Researcher: The target is a protein tyrosine phosphatase from a Nitrososphaeria archaeon, possibly just one domain of it: MRDRLRSSFYITSHVSPYKTSYKAIYIFNYKWKIEDKLSMSRAGELGRLIRGIMTDRPYNFSWFTEEIAASGRPVNKDQLEWLVKNGIKAIISLTEERLPSKFIEGLGIEYIHYPLIDHEEPSVEQLVELVNLIDQYLKMGKPVLIHCAAGLGRTGTLLASYLVLKKGFNANEAIREVRMKRPGSIEPCQENAVRLLEEYIKINRIK

The starting binder is a nanobody: DVQLQASGGGSVQAGGSLRLSCVASQNISIFVEMGWYRQVPGSQRERVALIFNNGEGYAGSVEGRFTISRDNAKNSIYLQMNNLKPEDSAVYYCRAWRRKDYWGQGTQVTVSS

A model of the two together, with the target as the first chain:
């Protein structure tokens, strides 16, 4: 896990050229603080916290499509304000805990908290619900941010599920597309969730 | 067919609270999402709150003041509205979605200065 996150962060070529060289920010990785609290991914989560404090935007932010963006967890109100200034109208938060209301109040964005268990595969039902929610925002003309802790595992799985359900990708194509745009996305166990979703569609003819 | 019945509206002074209820004629676990919408005359119906089996969300204008909840045993969802403001005055509608929309009858909320 640490190696995957470190590798993904190192290959941040999808970061805007204007804000180039996130390699330097990678050095400010404060991985150990989150590890001490959660006893989970030590270096990766602490590093995301430190990088979040050092930048004006959420860690690992990028546009996946013209209307769907992805990132790690926003850590303060300034980052939420940055998201609003950059066109985000809705946030789907996949972390176990909500973002504090004080970060969100007064910004005029819709905030959805839909916790998914970290490092586990989501159920087909959860993925269908979340993809339909994304589709609703797109039909409303509201660019949407999807985030989890790093913006890679749970977030990547949901992005791949969106491609399968709404863009006609098969599971392997969707996973490759997400990983190409967001290196390090989708843990091995989460690949299975995307494959199960594809099979569910074939059996149930879901649109 | 699904019937949704909303209740709990009324008149209250600014700063007050109300709790809306929406009772479904069927087990609410079958819906992909449920929620509350509101409408003032001459305007489009706007989304106030959503609830899923495993998540919930709010419009920015009500964040921190309103809380949506569900009780599967009573086939009901609720909207607790605190610190009400005159701009919260509207007809509130319950919605459920599974392949198509189901709408309840509105319940009037009036917040006076």
């Amino acid at each position: 896990m640490r190696d995957r996150l470190r590798s993904s962060f190192y290959i941040t070529s999808h970061v805007s050229p204007y804000k180039t060289s996130y390699k330097a920010i990678y050095i400010f990785n404060y991985k150990w603080k989150i590890e001490d609290k959660l006893s989970m991914s030590r270096a990766g989560e602490l590093g995301r916290l430190i990088r979040g404090i050092m930048t004006d935007r959420p860690y690992n932010f990028s546009w996946f499509t013209e209307e769907i963006a992805a990132s790690g967890r926003p850590v303060n109100k300034d980052q939420l304000e940055w998201l609003v200034k950059n066109g985000i109208k809705a946030i789907i938060s996949l972390t176990e805990e909500r973002l504090p209301s004080k970060f969100i109040e007064g910004l005029g964005i819709e905030y959805i908290h839909y916790p998914l268990i970290d490092h586990e595969e989501p159920s087909v039902e959860q993925l269908v619900e979340l993809v339909n929610l994304i589709d609703q925002y797109l039909k409303m003309g509201k660019p949407v941010l999807i985030h989890c802790a790093a913006g890679l595992g749970r977030t990547g799985t949901l992005l791949a599920s969106y491609l399968v359900l709404k863009k006609g990708f098969n599971a392997n194509e969707a996973i490759r597309e997400v990983r190409m745009k967001r290196p390090g996305s989708i843990e091995p166990c989460q690949e299975n969730a995307v494959r199960l979703l594809e099979e569910y569609i074939k059996i149930n003819r879901i649109k | 067919d699904v019937q949704l019945q909303a209740s709990g509206g009324g008149s209250v002074q600014a700063g007050g609270s109300l709790r809306l209820s929406c009772v479904a004629s069927q087990n609410i676990s079958i819906f992909v999402e449920m929620g509350w919408y509101r409408q003032v005359p001459g305007s489009q119906r706007e989304r106030v709150a959503l609830i899923f089996n495993n998540g919930e969300g709010y419009a920015g204008s009500v964040e921190g003041r309103f809380t949506i909840s569900r009780d599967n045993a009573k086939n009901s969802i609720y909207l607790q509205m605190n610190n009400l403001k005159p701009e919260d005055s509207a007809v509130y509608y319950c919605r459920a979605w599974r392949r198509k929309d189901y709408w309840g009858q509105g319940t009037q909320v009036t917040v006076s200065s």

Where do they meet?

Modeller: Mainly along the target's strand from E110 to Y114 and the helices beside it. All structures and outcomes here are computed, not measured, and numbering is sequential along each chain, without an antibody scheme.

The binder's E56, Y58 and G60 form backbone hydrogen bonds with the target's H113, Y111 and I109. Binder F52 rests against target Y114 and L133. Binder E56 and E63 form salt bridges with target R98, and binder R47 forms one with target E110.

Researcher: After the binder swap F52Y, is it predicted to attach better?

Modeller: No, less well, so the start remains the running best. This CDR2 ring keeps its contacts with target Y114 and L133 and adds E129. The extra hydroxyl may be awkward to accommodate beside a greasy leucine.

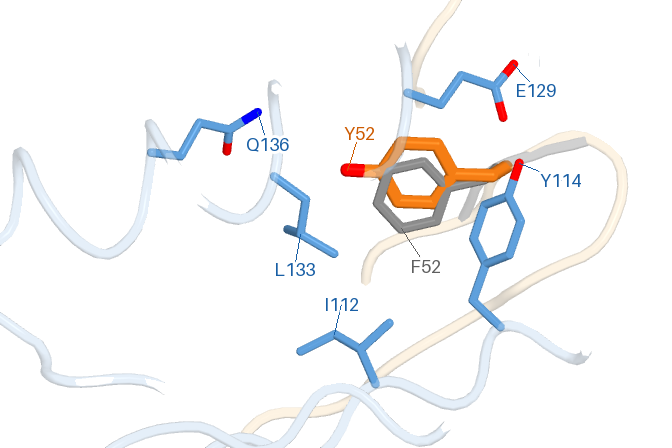
F52Y near target Y114, E129 and L133, with the old side chain gray, the new one orange and target residues blue. Throughout, dashed lines are the polar contacts of just the one model drawn; the description keeps to bonds found in a majority of the models.

Researcher: Briefly: E56R with G57L, and predicted binding?

Modeller: Greatly impaired. The pair is dropped, with no reliable placement on the target. Arginine puts a positive charge where glutamate paired with target R98, and leucine adds bulk where glycine grazed target Y111 and I112. Either could be responsible.

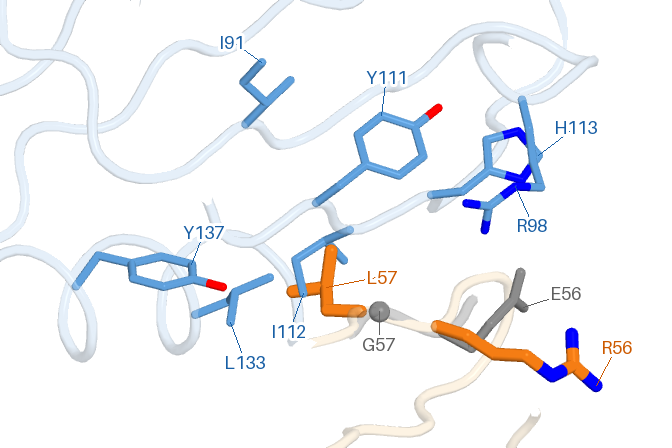
E56R and G57L, laid onto the earlier pose, near target R98, Y111, I112 and H113.

Researcher: With the F52S variant, does the modelled binder become less sticky?

Modeller: Yes, far less, and where it sits becomes uncertain. Small, polar serine probably cannot cover target Y114 and L133 as phenylalanine does. F52 stays.

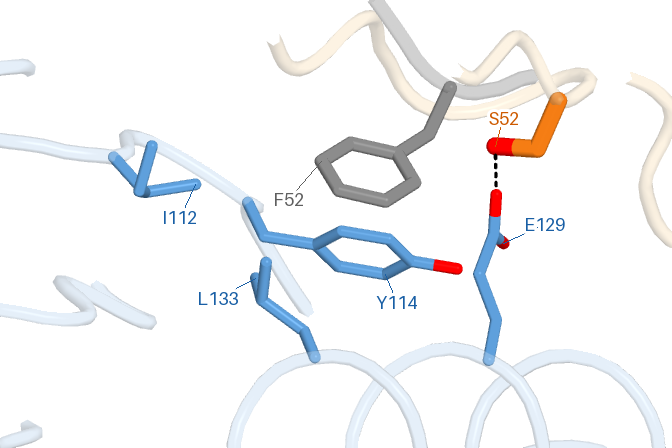
F52S near target Y114 and L133.

Researcher: After Y58N with A59V, is attachment expected to improve?

Modeller: No, it is much poorer, with no dependable binding arrangement, so neither is kept. Binder Y58 bonded to target Y111 through its backbone, and A59 brushed target I109 and E110. Losing the ring or adding a branched neighbour might disturb that strand pairing.

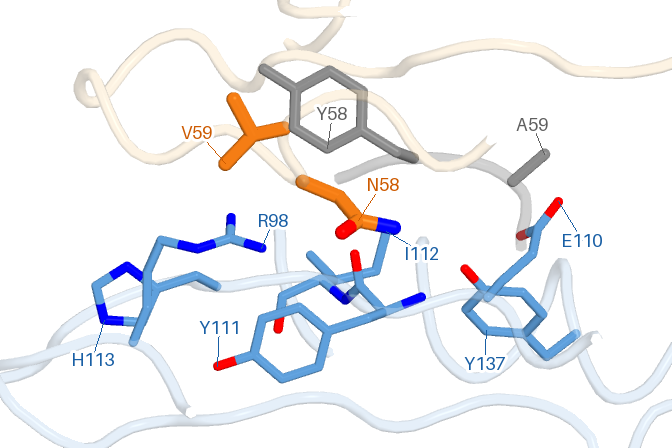
Y58N and A59V, laid onto the earlier pose, near target E110, Y111 and I112.

Researcher: What do N53K and E56D together do to computed binding?

Modeller: They improve it greatly, making this the running best. D56 preserves the salt bridge to target R98 and the backbone bond to H113 with a shorter side chain. N53 grazed target E129, while K53 has no consistent partner. Binder L50 gains contact with target I112, and binder N54 stops resting on Y114. The shorter acid may seat the strand better, but neither swap can be credited alone.

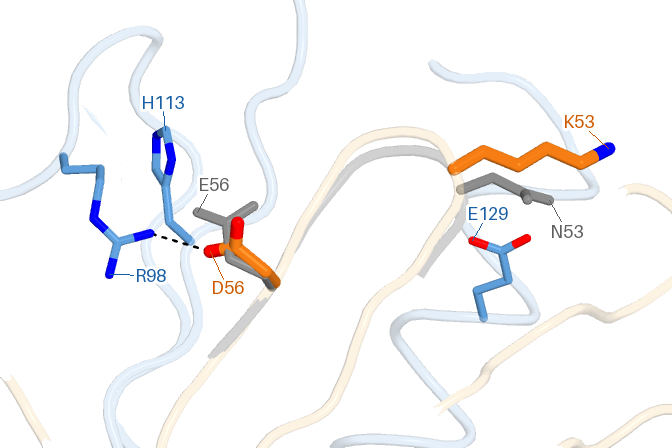
N53K and E56D near target R98, H113 and E129.

Researcher: With G55D, is the binder predicted to be less sticky?

Modeller: Yes, much less, and it has no convincing placement. Binder G55 lies lightly against target H113, Y114 and P115, where a side chain may crowd the loop or restrict its bend. The glycine stays.

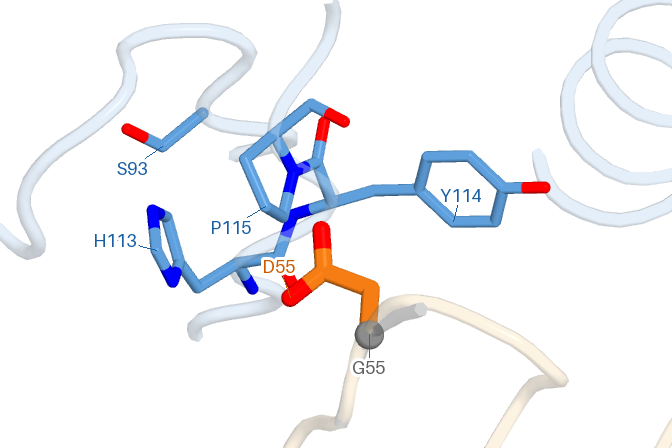
G55D, laid onto the earlier pose, near target H113, Y114 and P115.

Researcher: After L50Y with G57E, does the modelled binder attach better?

Modeller: No, far less well. Its position is unresolved, and both are dropped. Binder L50 rested on target I112, and G57 skimmed Y111 and I112. Both replacements are larger and more polar, so either might fit badly around that isoleucine.

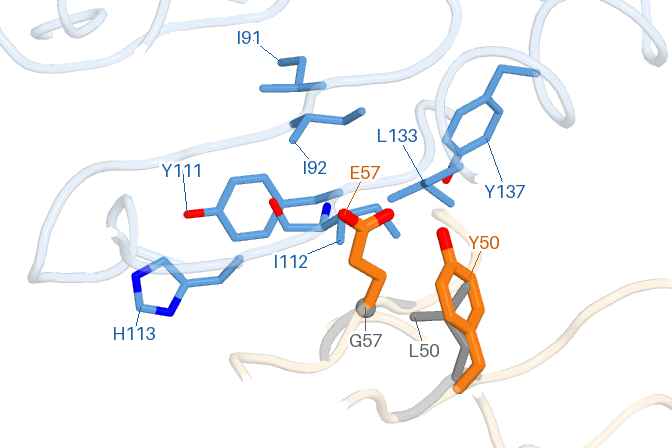
L50Y and G57E, laid onto the earlier pose, near target Y111 and I112.

Researcher: Briefly: Y58R and predicted binding?

Modeller: Severely impaired, with no trustworthy docking, so Y58 stays. Arginine could in principle make the same backbone bond to target Y111, so that contact doesn't explain the loss. The ring may help support this stretch of the binder.

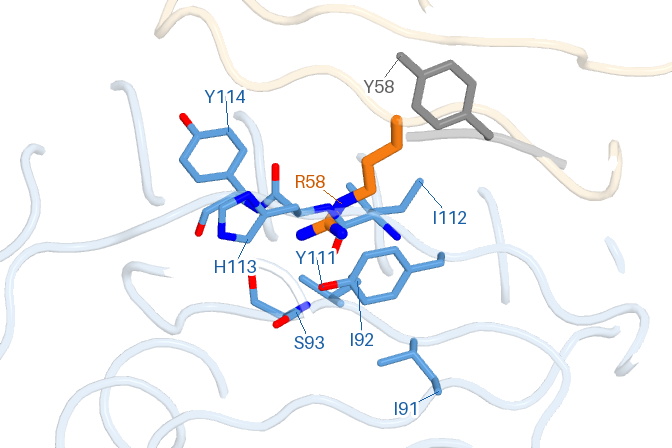
Y58R, laid onto the earlier pose, near target Y111, I112 and H113.

Researcher: With L50E and D56E, is the binder expected to be less sticky?

Modeller: Yes, far less. No clear placement emerges, and neither is kept. Glutamate at 56 already paired with target R98 in the starting design, so the likelier cause is L50E, which brings a charge to the hydrophobic contact with target I112. That swap isn't isolated, though.

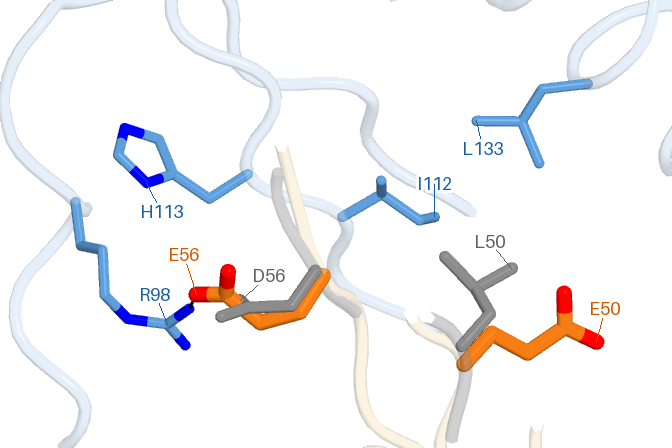
L50E and D56E near target R98, I112 and H113.

Researcher: After N54Q, is attachment predicted to be better?

Modeller: No, about as before, so N54 stays. The asparagine only skimmed target H113, Y114, P115 and Q126. The longer glutamine forms a hydrogen bond with Q126, which may merely replace a bond to water.

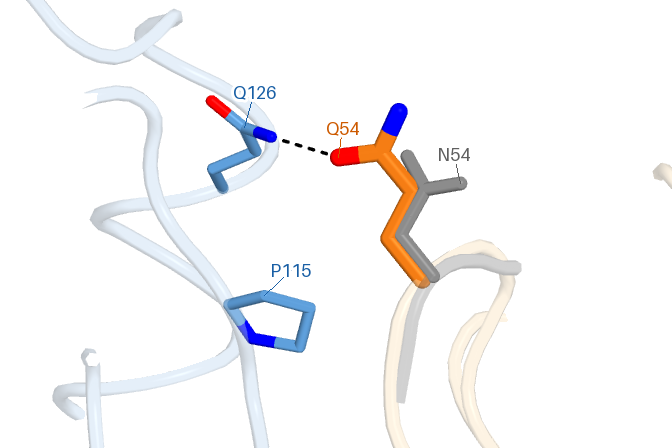
N54Q near target P115 and Q126.

Researcher: What does R99G do to computed binding?

Modeller: It improves it, and this variant becomes the running best. Neither arginine nor glycine at this binder CDR3 position contacts the target consistently, so the contacts offer no explanation. An indirect effect through loop shape or charge is possible.

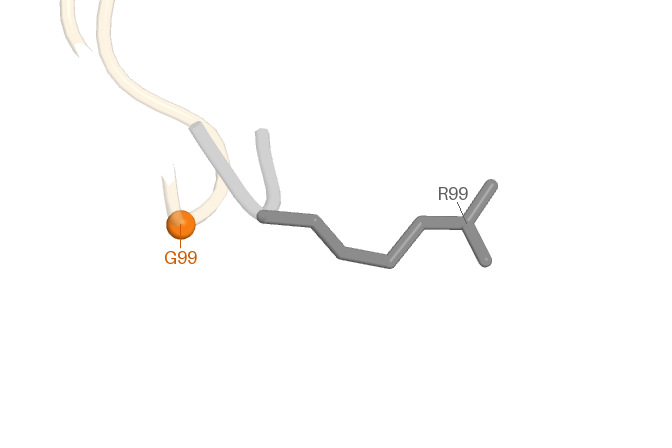
R99G, with no target residue close enough to be drawn.

Researcher: With G55T, does the modelled binder become less sticky?

Modeller: Yes, much less, so it is dropped. Where glycine made only light contact, threonine presses on target H113 and Y114 and bonds to the H113 backbone. Binder R47, G60 and W97 also gain contacts, with target Y137, G106 and N132 respectively. These additions may come at the cost of a strained loop.

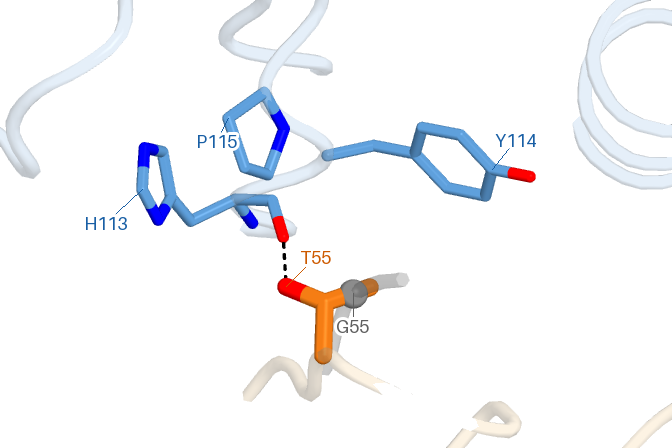
G55T near target H113, Y114 and P115.

Researcher: After G55H, is the binder expected to attach better?

Modeller: No, far less well, and G55 stays. Histidine leans on target Y114. Binder F52, K53 and G60 pick up target I112, E129 and G106 respectively, while binder V32 loses E129. As with aspartate and threonine, the side chain probably disturbs a fit that suits glycine.

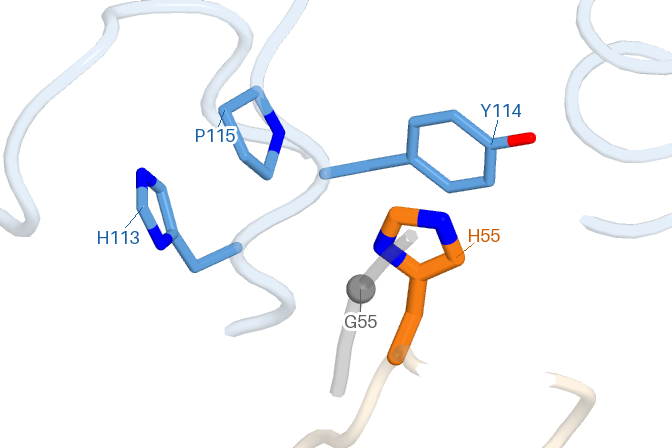
G55H near target H113, Y114 and P115.

Researcher: Briefly: F52I and predicted binding?

Modeller: It improves, giving a new running best. Isoleucine keeps target Y114 and trades L133 for E129. Binder K53 now lies against target E125 and makes a backbone hydrogen bond with E129, binder R47 settles against Y137, and binder V32 leaves E129. Tyrosine reached E129 too, so that contact alone is an unlikely explanation. A compact hydrophobic side chain may let its neighbours settle better.

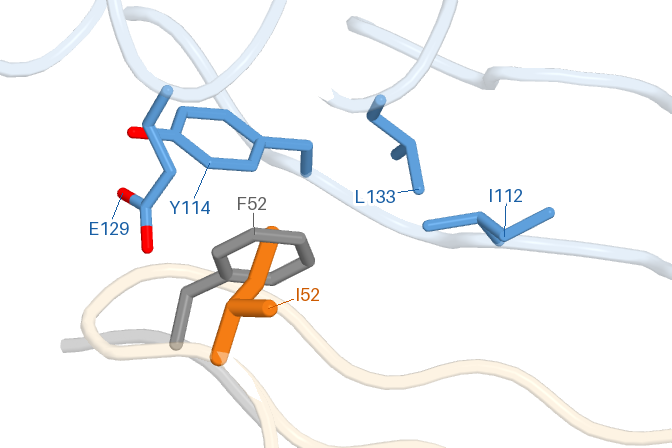
F52I near target Y114, E129 and L133.

Researcher: With G55S and D56K, is the binder predicted to be less sticky?

Modeller: Yes, far less, so both are dropped. Lysine keeps the backbone bond to target H113 but loses the salt bridge to R98. Serine rests on target Y114, which glycine only grazed, while binder I52 loses Y114 and R47 loses Y137. Binder K53 gains a salt bridge to target E129. Either the reversed charge or the lost glycine could account for the decline.

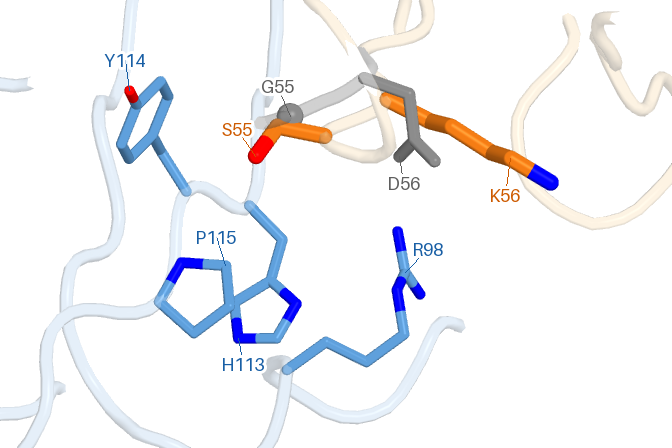
G55S and D56K near target R98, H113 and Y114.

Researcher: After D56N with G57R, does computed attachment improve?

Modeller: No, it is much weaker, with no credible placement, and the running best stands. Asparagine lacks the charge that paired with target R98, and arginine may crowd target Y111 and I112, which glycine just brushed. Their effects can't be separated.

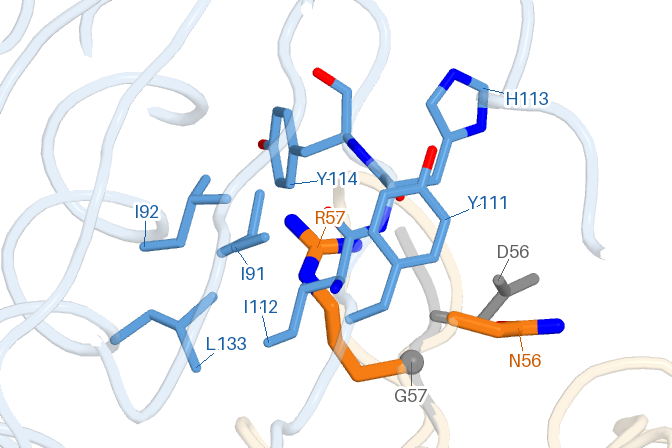
D56N and G57R, laid onto the earlier pose, near target Y111, I112 and H113.

Researcher: What does G57D do to predicted binding?

Modeller: It impairs it greatly and leaves the binder's position uncertain, so G57 stays. Here the glycine is replaced alone. Together with the leucine, glutamate and arginine variants, this suggests little room for a side chain beside target Y111 and I112.

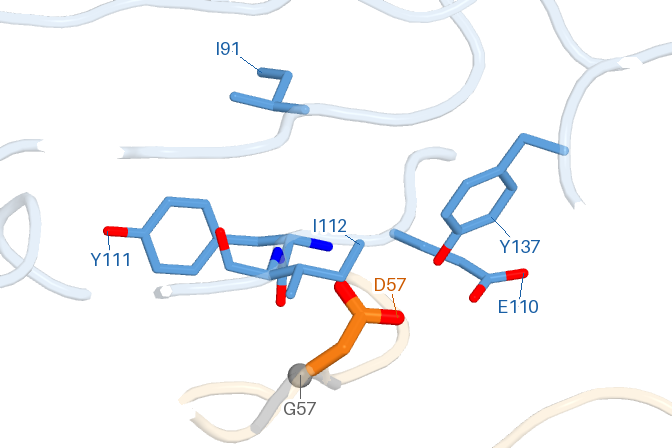
G57D, laid onto the earlier pose, near target Y111 and I112.

Researcher: Which design is best overall?

Modeller: The one carrying F52I, N53K, E56D and R99G. It is predicted to bind far better than the start, and its interface is modelled with confidence: DVQLQASGGGSVQAGGSLRLSCVASQNISIFVEMGWYRQVPGSQRERVALIIKNGDGYAGSVEGRFTISRDNAKNSIYLQMNNLKPEDSAVYYCRAWRGKDYWGQGTQVTVSS

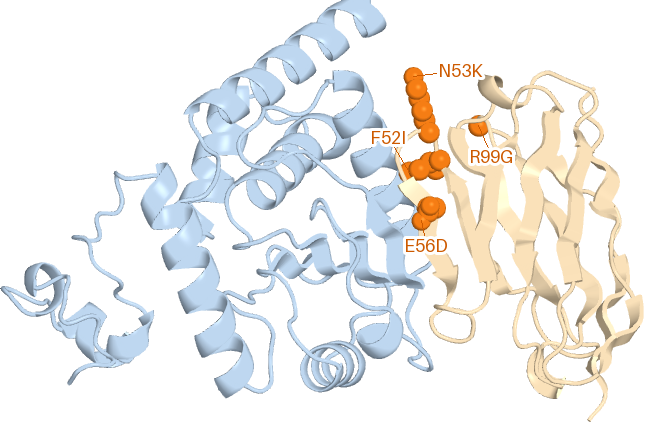
The final complex, target pale blue and binder pale orange, with side chains that differ from the start as orange spheres.

Researcher: What does this target want from a binder?

Modeller: The predictions favor a backbone laid closely along its exposed strand, with binder D56, Y58 and G60 bonding to target H113, Y111 and I109. They favor glycine at binder 55 and 57, tyrosine at 58, and hydrophobic side chains at 50 and 52, with isoleucine the best tried at 52. An acid at 56 suits target R98, although the evidence there and at 50 comes from paired swaps.

Around that core, the final model has binder R47 pairing with target E110, K53 with E125, and E33 bonding to Q136. Binder N54 bonds to target Y114 and E129, and E63 to S101. Glutamine is tolerated at 54, and glycine is favored at 99 for unclear reasons.

The predictions argue against any side chain at 55 or 57, serine or tyrosine at 52 and arginine at 58. More tentatively, they argue against enlarging or charging 50 and removing the acid at 56.